Sequential mutations of an 80-residue minibinder against an SRPBCC family protein from Cellulomonas

The target is an SRPBCC family protein from Cellulomonas, possibly a single domain of it. Its sequence is: MQARPYELRSVWHVPASRQECWDVLGDPRMTWPRWWPRVEALDVRPAADGATGSRARLRFRSPVGYALVLDLRVGDADAPRRVVVHADGDLHGRADVRLTEPAPGTTRVEIAWRVRTTRRWMNALGPVAAPLFALAHAAMMRAGERGLRRYLRTVRESPASGPTSRRA

The binder is a four-helix minibinder, and the starting design reads: DDDDDDGDDDDDRRDLRRMAPIVLRFLPARPRRAYIKLVRRLMDPDATDEEIERDREELERAVRRSRRSREFLRRLARAF

Predicted structure:
């Protein structure tokens, strides 16, 4: 039996610069659990000299009651514009992420998952459950967008805005 | 000895046990029997890949024959 392929696209609109979005999304220290609900980091291994090769094992809990454990590895990257993230574990494939800045201080993040399920029950139930899996994915991605927007707003309003506050 | 390690299969059965009633709630009557049969097959530790594939194909045919099931699944796919 062949695993069902999924091509799932999301677009996030974030009122922050492309560099600000890149610094959060692509942080090899893996900040996603801080702002992305239902995401937990199980293991994080940053690469020694940059983003490429960084690894993380994450648990994504769907709103419908199942969880996926993914081993993610950062592949080719062109900071701050694009990155490929390879996925193994409960899904096999990749995510292509592209950031554009259509106006100053506004970033469009295109996220395209191209994956196959690897778990036996998911593959067997595909004929009737694939739309539910896709809906759960979309809900997770919308929660990520809302979380990132909130997180970046909080960072900007913080007194310790850090290295991006360079007016003096 | 250490014969109680059913790791990955236990995770699948746990998730299936949670998900099966959710999916069933949205199925019309025709594919429901085939669906229940497939779920029982997946819970059976002795089931072969051939048996699972046969039950999966039966479910797929039942869904394809049921206009109501096809319309429901299509609407669910568009709901997000």
């Amino acid at each position: 039996m062949q695993a069902r392929p999924y091509e799932l696209r999301s677009v996030w609109h974030v009122p922050a610069s492309r560099q600000e979005c890149w610094d959060v999304l692509g942080d090899p220290r893996m900040t996603w659990p801080r702002w992305w609900p239902r995401v937990e980091a199980l293991d994080v291994r940053p690469a020694a000299d940059g983003a490429t090769g960084s690894r993380a094992r994450l648990r994504f809990r769907s709103p419908v009651g199942y969880a996926l454990v993914l081993d993610l590895r950062v592949g080719d990257a062109d900071a701050p514009r694009r990155v490929v993230v390879h996925a193994d574990g409960d899904l096999h494939g990749r995510a292509d992420v592209r950031l554009t800045e259509p106006a100053p201080g506004t970033t469009r993040v295109e996220i395209a998952w191209r994956v196959r399920t690897t778990r036996r029950w998911m593959n067997a139930l595909g004929p009737v459950a694939a739309p539910l899996f896709a809906l759960a994915h979309a809900a997770m991605m919308r929660a990520g967008e809302r979380g990132l927007r909130r997180y970046l707003r909080t960072v900007r309003e913080s007194p310790a805005s850090g290295p991006t506050s360079r007016r003096a | 000895d250490d014969d109680d390690d059913d790791g990955d299969d236990d995770d699948d059965r746990r998730d299936l046990r949670r998900m099966a009633p959710i999916v069933l709630r949205f199925l019309p009557a025709r594919p429901r029997r085939a669906y229940i049969k497939l779920v029982r097959r997946l819970m059976d530790p002795d089931a072969t890949d051939e048996e699972i594939e046969r039950d999966r194909e039966e479910l797929e045919r039942a869904v394809r024959r049921s206009r109501r099931s096809r319309e429901f699944l299509r609407r669910l796919a568009r709901a997000f």

All structures here are predicted, and every change in binding is a model's estimate from those predicted interfaces, not a measurement.

The starting design lies along a long target helix and the loop and strand beside it. Helix 1 of the binder supplies the polar contacts. D12 and D15 form salt bridges with the target's R119, the backbone of D11 hydrogen-bonds to R119, and the side chain of R18 hydrogen-bonds to the backbone of the target's G65. On the same helix, L16 and M19 pack against the target's W121, and M19 also reaches V64 and Y66. The other helices add mostly greasy contacts. Y35, L38 and L42 on helix 2 cover the target's A124, L125 and V128; R56, L59 and E60 on helix 3 lie over A124, P127 and V128; L73 and L76 on helix 4 meet P131 and its neighbours. F80, in the C-terminal loop, packs near the target's L135. Each mutant below is built on the running best, which at first is this starting design.

The first mutant combines M43A (helix 2), E53A (helix 3) and L76A (helix 4). It is predicted to destabilize the complex, so the running best is unchanged. M43 has no steady contact with the target before or after, and E53 only grazes the target's M1. L76 packs on the target's P131 and L132, whereas A76 keeps P131 alone. The smaller side chain probably covers less of this nonpolar surface, but the three mutations are not separated.

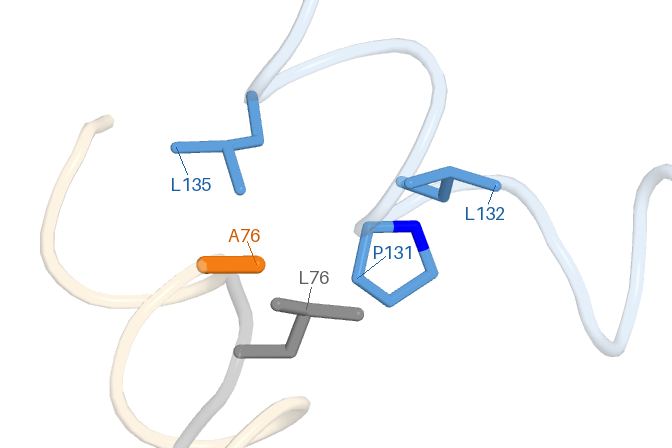
Close-up of L76A near the target's P131, L132 and L135, with the old side chain in gray, the new one in orange and the target's residues in blue. The close-ups each come from a single predicted structure, whose polar contacts are dashed; the text goes by what most predictions agree on, which may be fewer bonds.

The next mutant carries D15A, in helix 1. The substitution is predicted to destabilize the complex and is not kept. D15 packs on the target's Y66 and W121 and forms a salt bridge with R119; A15 retains only the packing on W121. Alanine has no charge to offer the target's arginine, which is the likeliest reason for the loss.

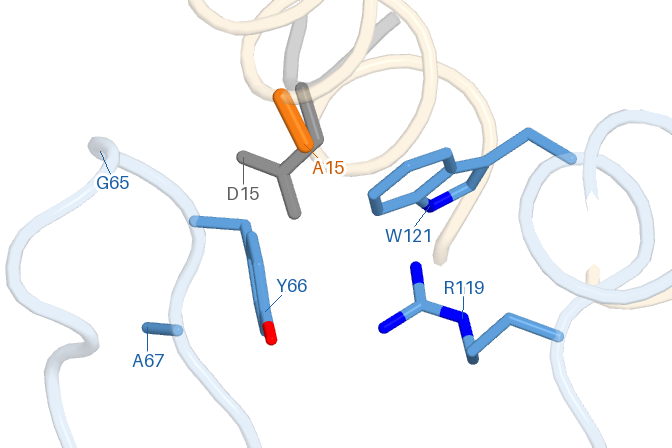
Close-up of D15A beside the target's G65, Y66, A67, R119 and W121.

D15T tests the same position with a small polar side chain. This mutant, too, is predicted to destabilize the complex, and the running best stands. T15 still packs on both Y66 and W121 of the target, but the salt bridge with R119 is gone. Since the packing survives, the missing negative charge is again the plausible cause, although Y35 also gives up its contact with the target's V128.

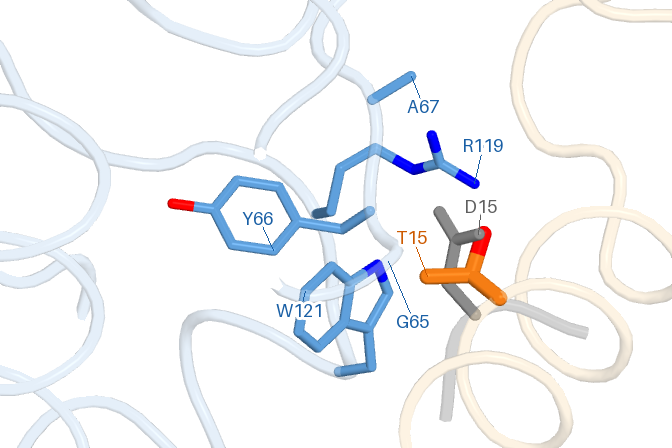
Close-up of D15T beside the target's G65, Y66, A67, R119 and W121.

Another triple mutant brings together D11N (helix 1), L42I (helix 2) and R56K (helix 3). The set is predicted to destabilize the complex and is set aside. N11 keeps its backbone hydrogen bond to the target's R119, and I42 adds W121 to its packing on A124. K56, however, holds only P127, where R56 also covers the target's M1 and A124. Elsewhere R18 loses its hydrogen bond to the backbone of G65. Lysine's narrower contact may contribute, but no single mutation can be blamed.

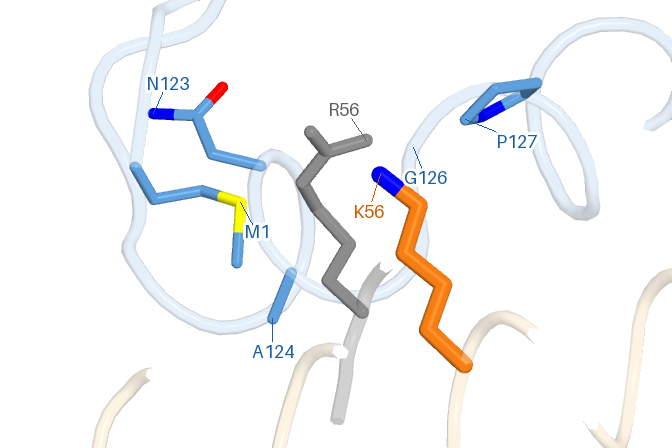
Close-up of R56K near the target's M1, N123, A124, G126 and P127.

I52Y places an aromatic ring on helix 3. It is predicted to destabilize the complex, leaving the running best as it was. I52 merely brushes the target's R120 and A124, while Y52 packs firmly on R120. Against that gain, R56 loses its packing on the target's P127. The bulkier ring may disturb its surroundings, so one new contact is not enough to guarantee a better interface.

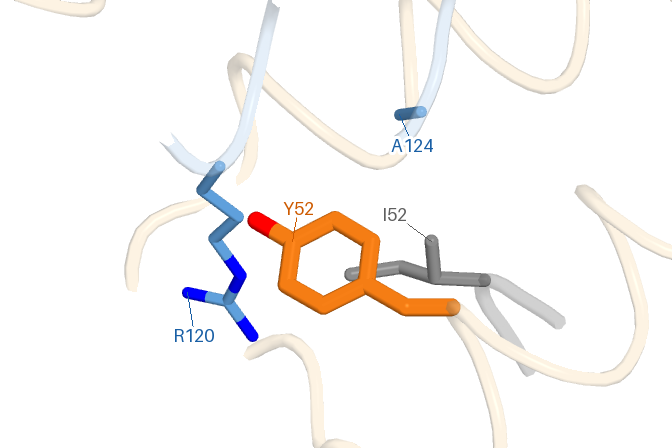
Close-up of I52Y near the target's R120 and A124.

The following mutant joins D12E and V23Q, both in helix 1, with I52Y in helix 3. Together they are predicted to destabilize the complex strongly, and none is carried forward. Before the change, D12 forms a salt bridge with the target's R119 and packs on W121, and V23 packs on V128. Afterwards the model settles on no trustworthy placement of the binder, so the new contacts cannot be read. Glutamate keeps the charge of aspartate, while glutamine puts a polar group where V23 met a nonpolar residue; the latter may hurt, but the combination leaves this open.

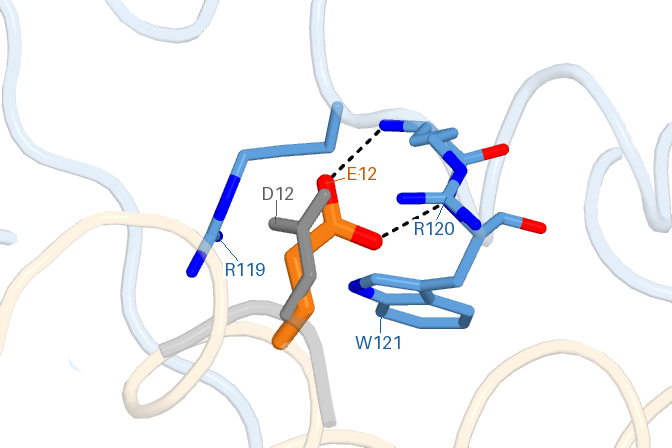
Close-up of D12E near the target's R119, R120 and W121.

V63Y changes a helix 3 residue that faces the target's P127 and V128. The mutant is predicted to stabilize the complex, and Y63 enters the running best. V63 makes only slight contact with those two residues, whereas Y63 packs properly on V128. A larger aromatic side chain can cover more nonpolar surface, which fits the gain.

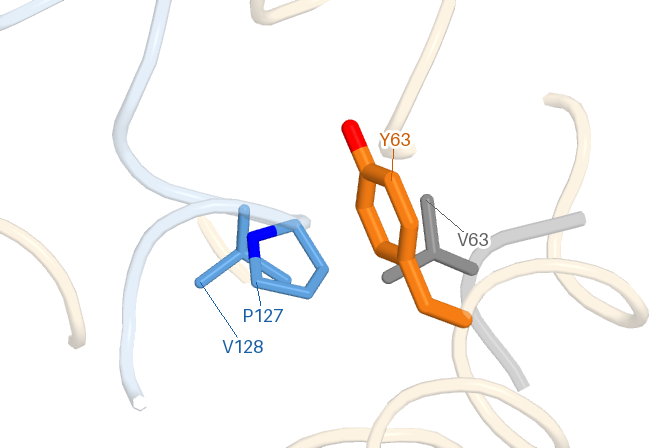
Close-up of V63Y near the target's P127 and V128.

On this new background, a mutant combines D12R (helix 1), E53I (helix 3) and L73A (helix 4). It is predicted to destabilize the complex, and the running best keeps its original residues at all three positions. R12 still packs on the target's W121 but loses the salt bridge with R119, and the backbone hydrogen bond from D11 to R119 disappears as well. I53 gains packing on the target's M1, while position 73 has no steady contact in either version. Placing one positive charge near another is the likely problem, though the mutations are not tested apart.

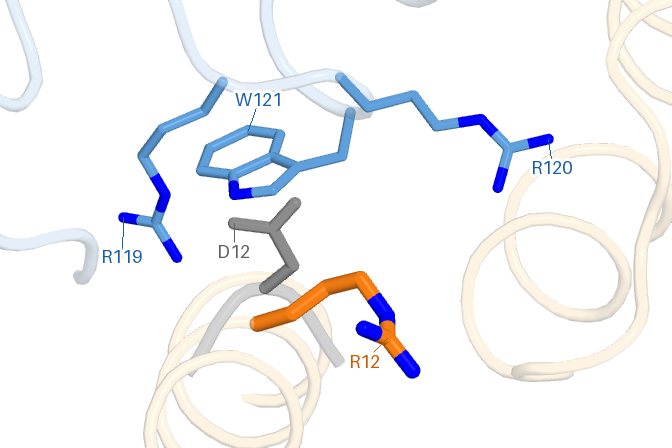
Close-up of D12R near the target's R119, R120 and W121.

I22F enlarges a nonpolar side chain in helix 1. The change is predicted to destabilize the complex strongly and is rejected. Yet the contacts look richer: I22 only skims the target's V64 and L132, F22 packs on both, and L42, L73 and L76 pick up packing on L125, P131 and L132. The listed contacts therefore do not explain the result.

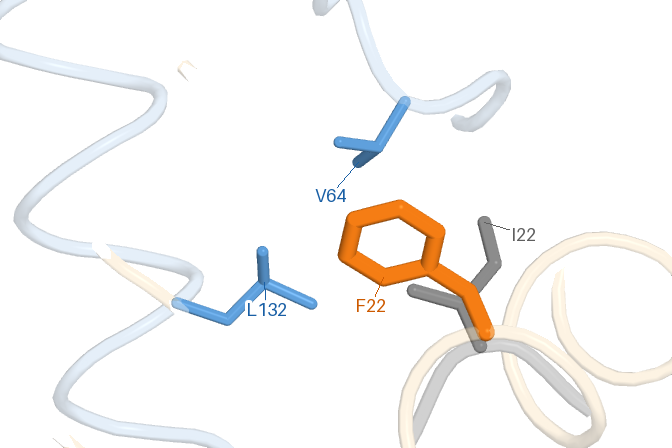
Close-up of I22F near the target's V64 and L132.

Y63F removes the hydroxyl group from the tyrosine now at position 63 in helix 3. The mutant is predicted to stabilize the complex, and F63 replaces Y63 in the running best. Both rings pack on the target's V128. Phenylalanine is the less polar of the two, which may suit this nonpolar residue better. Other contacts shift too: D15 gains a hydrogen bond to the backbone of the target's A67, while L27, Y35 and L38 each lose a packing contact.

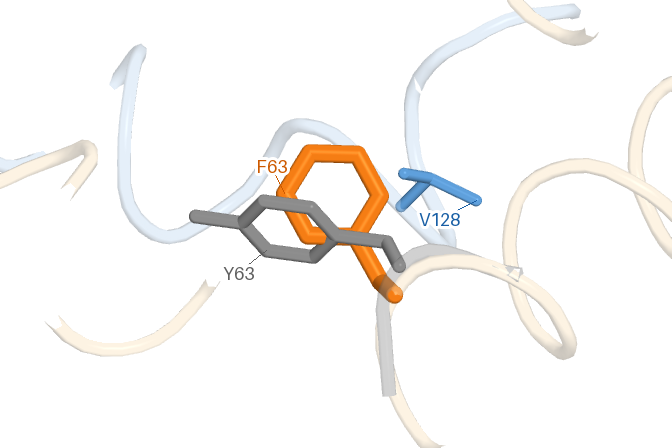
Close-up of Y63F near the target's V128, with the old binder laid onto the new pose.

D15N swaps the helix 1 aspartate for its uncharged amide counterpart. It is predicted to destabilize the complex, so D15 remains. In the running best D15 packs on the target's Y66 and W121, hydrogen-bonds to W121 and to the backbone of A67, and forms a salt bridge with R119. N15 keeps the packing and the bond to A67 but loses the other two. D8 forms a new salt bridge with R119, apparently without making up the difference. The loss of charge at position 15 is the simplest reading.

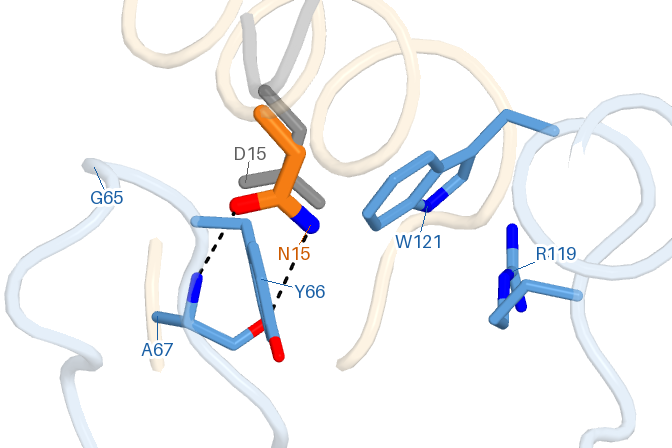
Close-up of D15N beside the target's G65, Y66, A67, R119 and W121.

A further triple mutant contains L16V and V23Q in helix 1 and L73N in helix 4. The combination is predicted to destabilize the complex and is discarded. V16 still packs on the target's W121, and Q23 packs on A129 and L132 where V23 only skirts V64. N73, by contrast, loses all steady contact with the target's P131 and L132. A polar asparagine is a poor match for that nonpolar pair, a likely but unisolated contribution.

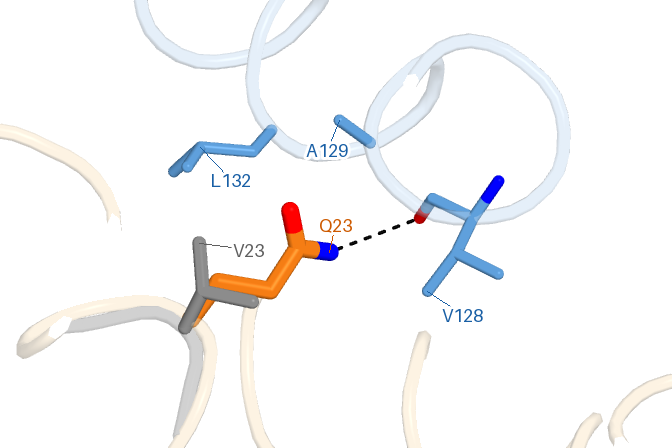
Close-up of V23Q near the target's V128, A129 and L132, with the old binder laid onto the new pose.

The next mutant unites D49E and E60I in helix 3 with L76Y in helix 4. It is predicted to destabilize the complex strongly, and the running best does not move. E49 makes only glancing contact with the target's M1 and R120, I60 exchanges V128 for P127, and Y76 does no more than touch L135. Meanwhile L73 loses L132 and F80 loses V64. Tyrosine's bulk at position 76 may fit badly, but the design does not show which mutation does the harm.

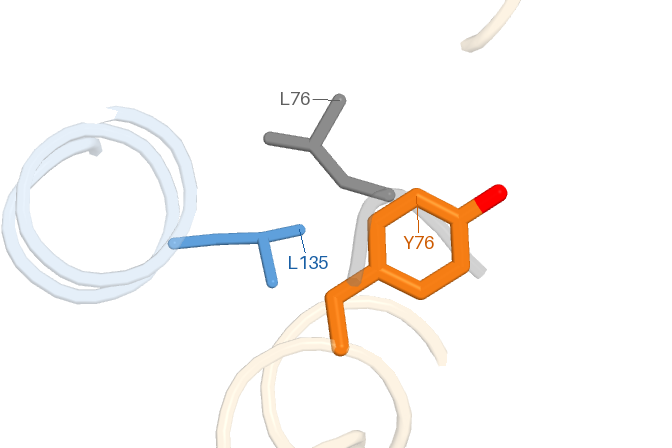
Close-up of L76Y near the target's L135, with the old binder laid onto the new pose.

I22F is now made in helix 1 of the background carrying F63. Here it is predicted to destabilize the complex, and I22 stays. Isoleucine and phenylalanine both pack on the target's V64, so the larger ring brings no new partner, and L73 drops its contact with L132. That small loss is a weak explanation at best.

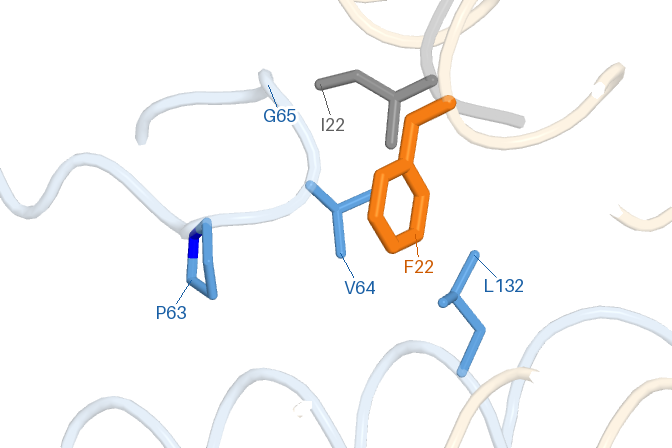
Close-up of I22F near the target's P63, V64, G65 and L132.

Y35F deletes a hydroxyl group in helix 2. Alone, it is predicted to destabilize the complex strongly, and Y35 is retained. Y35 has no steady target contact in the running best, and F35 only grazes L125. Around it, D15 loses its hydrogen bond to the backbone of the target's A67, M19 leaves G65 and L73 leaves L132. These losses agree with the outcome, but nothing shows why this mutation should cause them.

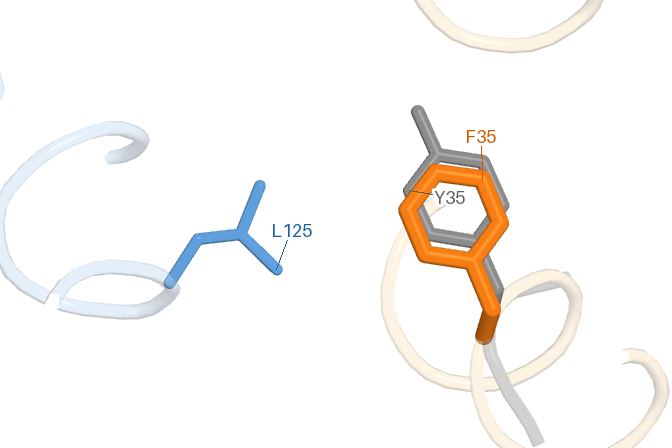
Close-up of Y35F near the target's L125.

The next mutant combines I22F (helix 1), Y35F (helix 2) and L73P (helix 4). Together they are predicted to stabilize the complex, and all three enter the running best. F22 packs on the target's V64 and L132, F35 packs on L125 and V128, and P73 keeps P131 while giving up L132. M19 and V23 now pack on L132, although M19 leaves V64, G65 and Y66. The added aromatic packing offers a plausible reason. Since I22F and Y35F each fare badly alone and L73P is never tested by itself, the credit belongs only to the set.

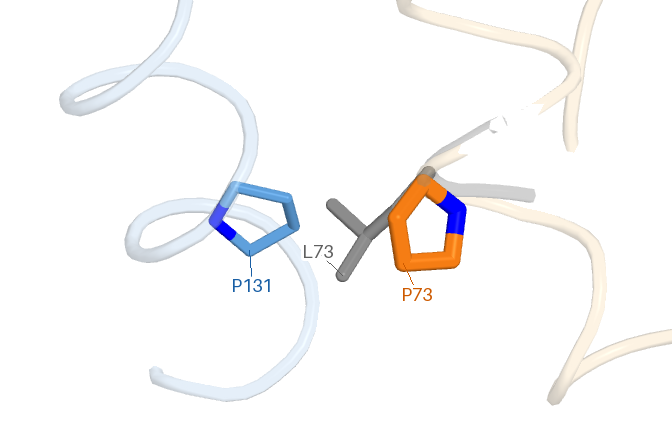
Close-up of L73P near the target's P131, with the old binder laid onto the new pose.

On that background, a mutant carries D15N (helix 1), F63Y (helix 3) and R67P (helix 4). It is predicted to leave the stability of the complex about unchanged, and the running best is kept. N15 loses its salt bridge with the target's R119 and its hydrogen bond to W121, while D8 gains a salt bridge with R119. Y63 holds V128 but not P127, and position 67 has no steady contact either way. The replacement charge from D8 may offset part of the loss, but the three effects cannot be separated.

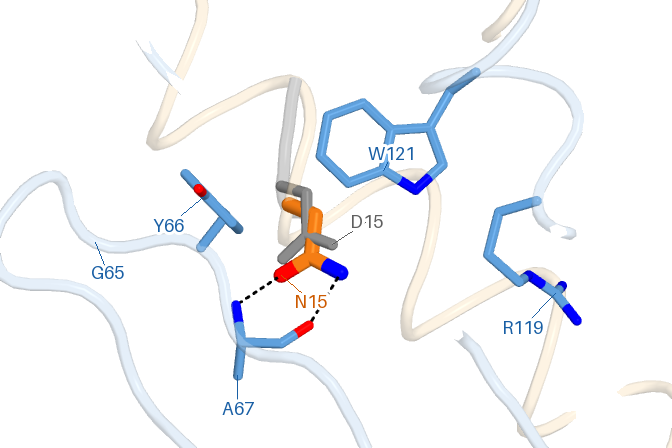
Close-up of D15N beside the target's G65, Y66, A67, R119 and W121.

The overall best is therefore the design carrying I22F, Y35F, V63F and L73P, which is predicted to stabilize the complex strongly relative to the starting design. Its sequence is: DDDDDDGDDDDDRRDLRRMAPFVLRFLPARPRRAFIKLVRRLMDPDATDEEIERDREELERAFRRSRRSREFPRRLARAF

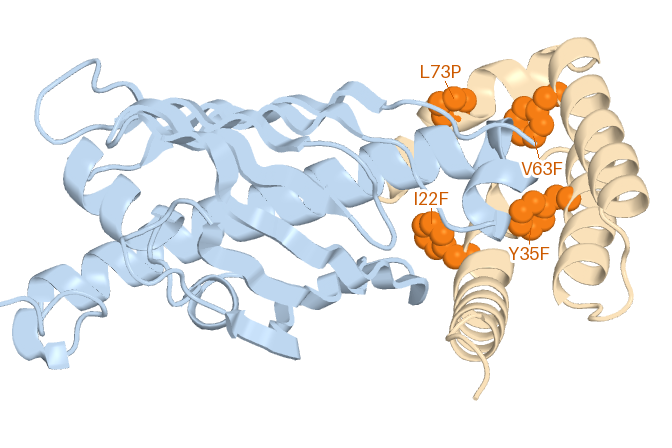
The whole final complex, with the target in pale blue, the binder in pale orange and the side chains that differ from the start shown as orange spheres.

In the predictions, this target wants a binder with two kinds of surface. The first is an acidic edge on helix 1, facing the target's R119. D15 is its best-tested residue: alanine, threonine and asparagine are each predicted to weaken binding when substituted alone, and all three lose the salt bridge. Asparagine is tolerated only alongside other mutations. D12 also pairs with R119, and the predictions favor keeping it acidic and avoiding a positive charge there, though its mutations were never tested alone.

The second is a broad nonpolar surface for the target's V64, L125, P127, V128, P131 and L132. Position 63 gives the clearest lesson, since valine to tyrosine to phenylalanine is predicted to improve binding at each step; a large, nonpolar aromatic side chain is favored. Phenylalanine at positions 22 and 35 is favored only in the combination with P73, so these choices depend on their surroundings. At position 76, leucine is the safer choice, as the sets containing alanine or tyrosine both do worse. At position 73, the sets with alanine or asparagine do worse and the one with proline does better, but no effect is isolated. Finally, extra contacts alone are a poor guide: I52Y and the first I22F both gain packing, yet both are predicted to weaken binding.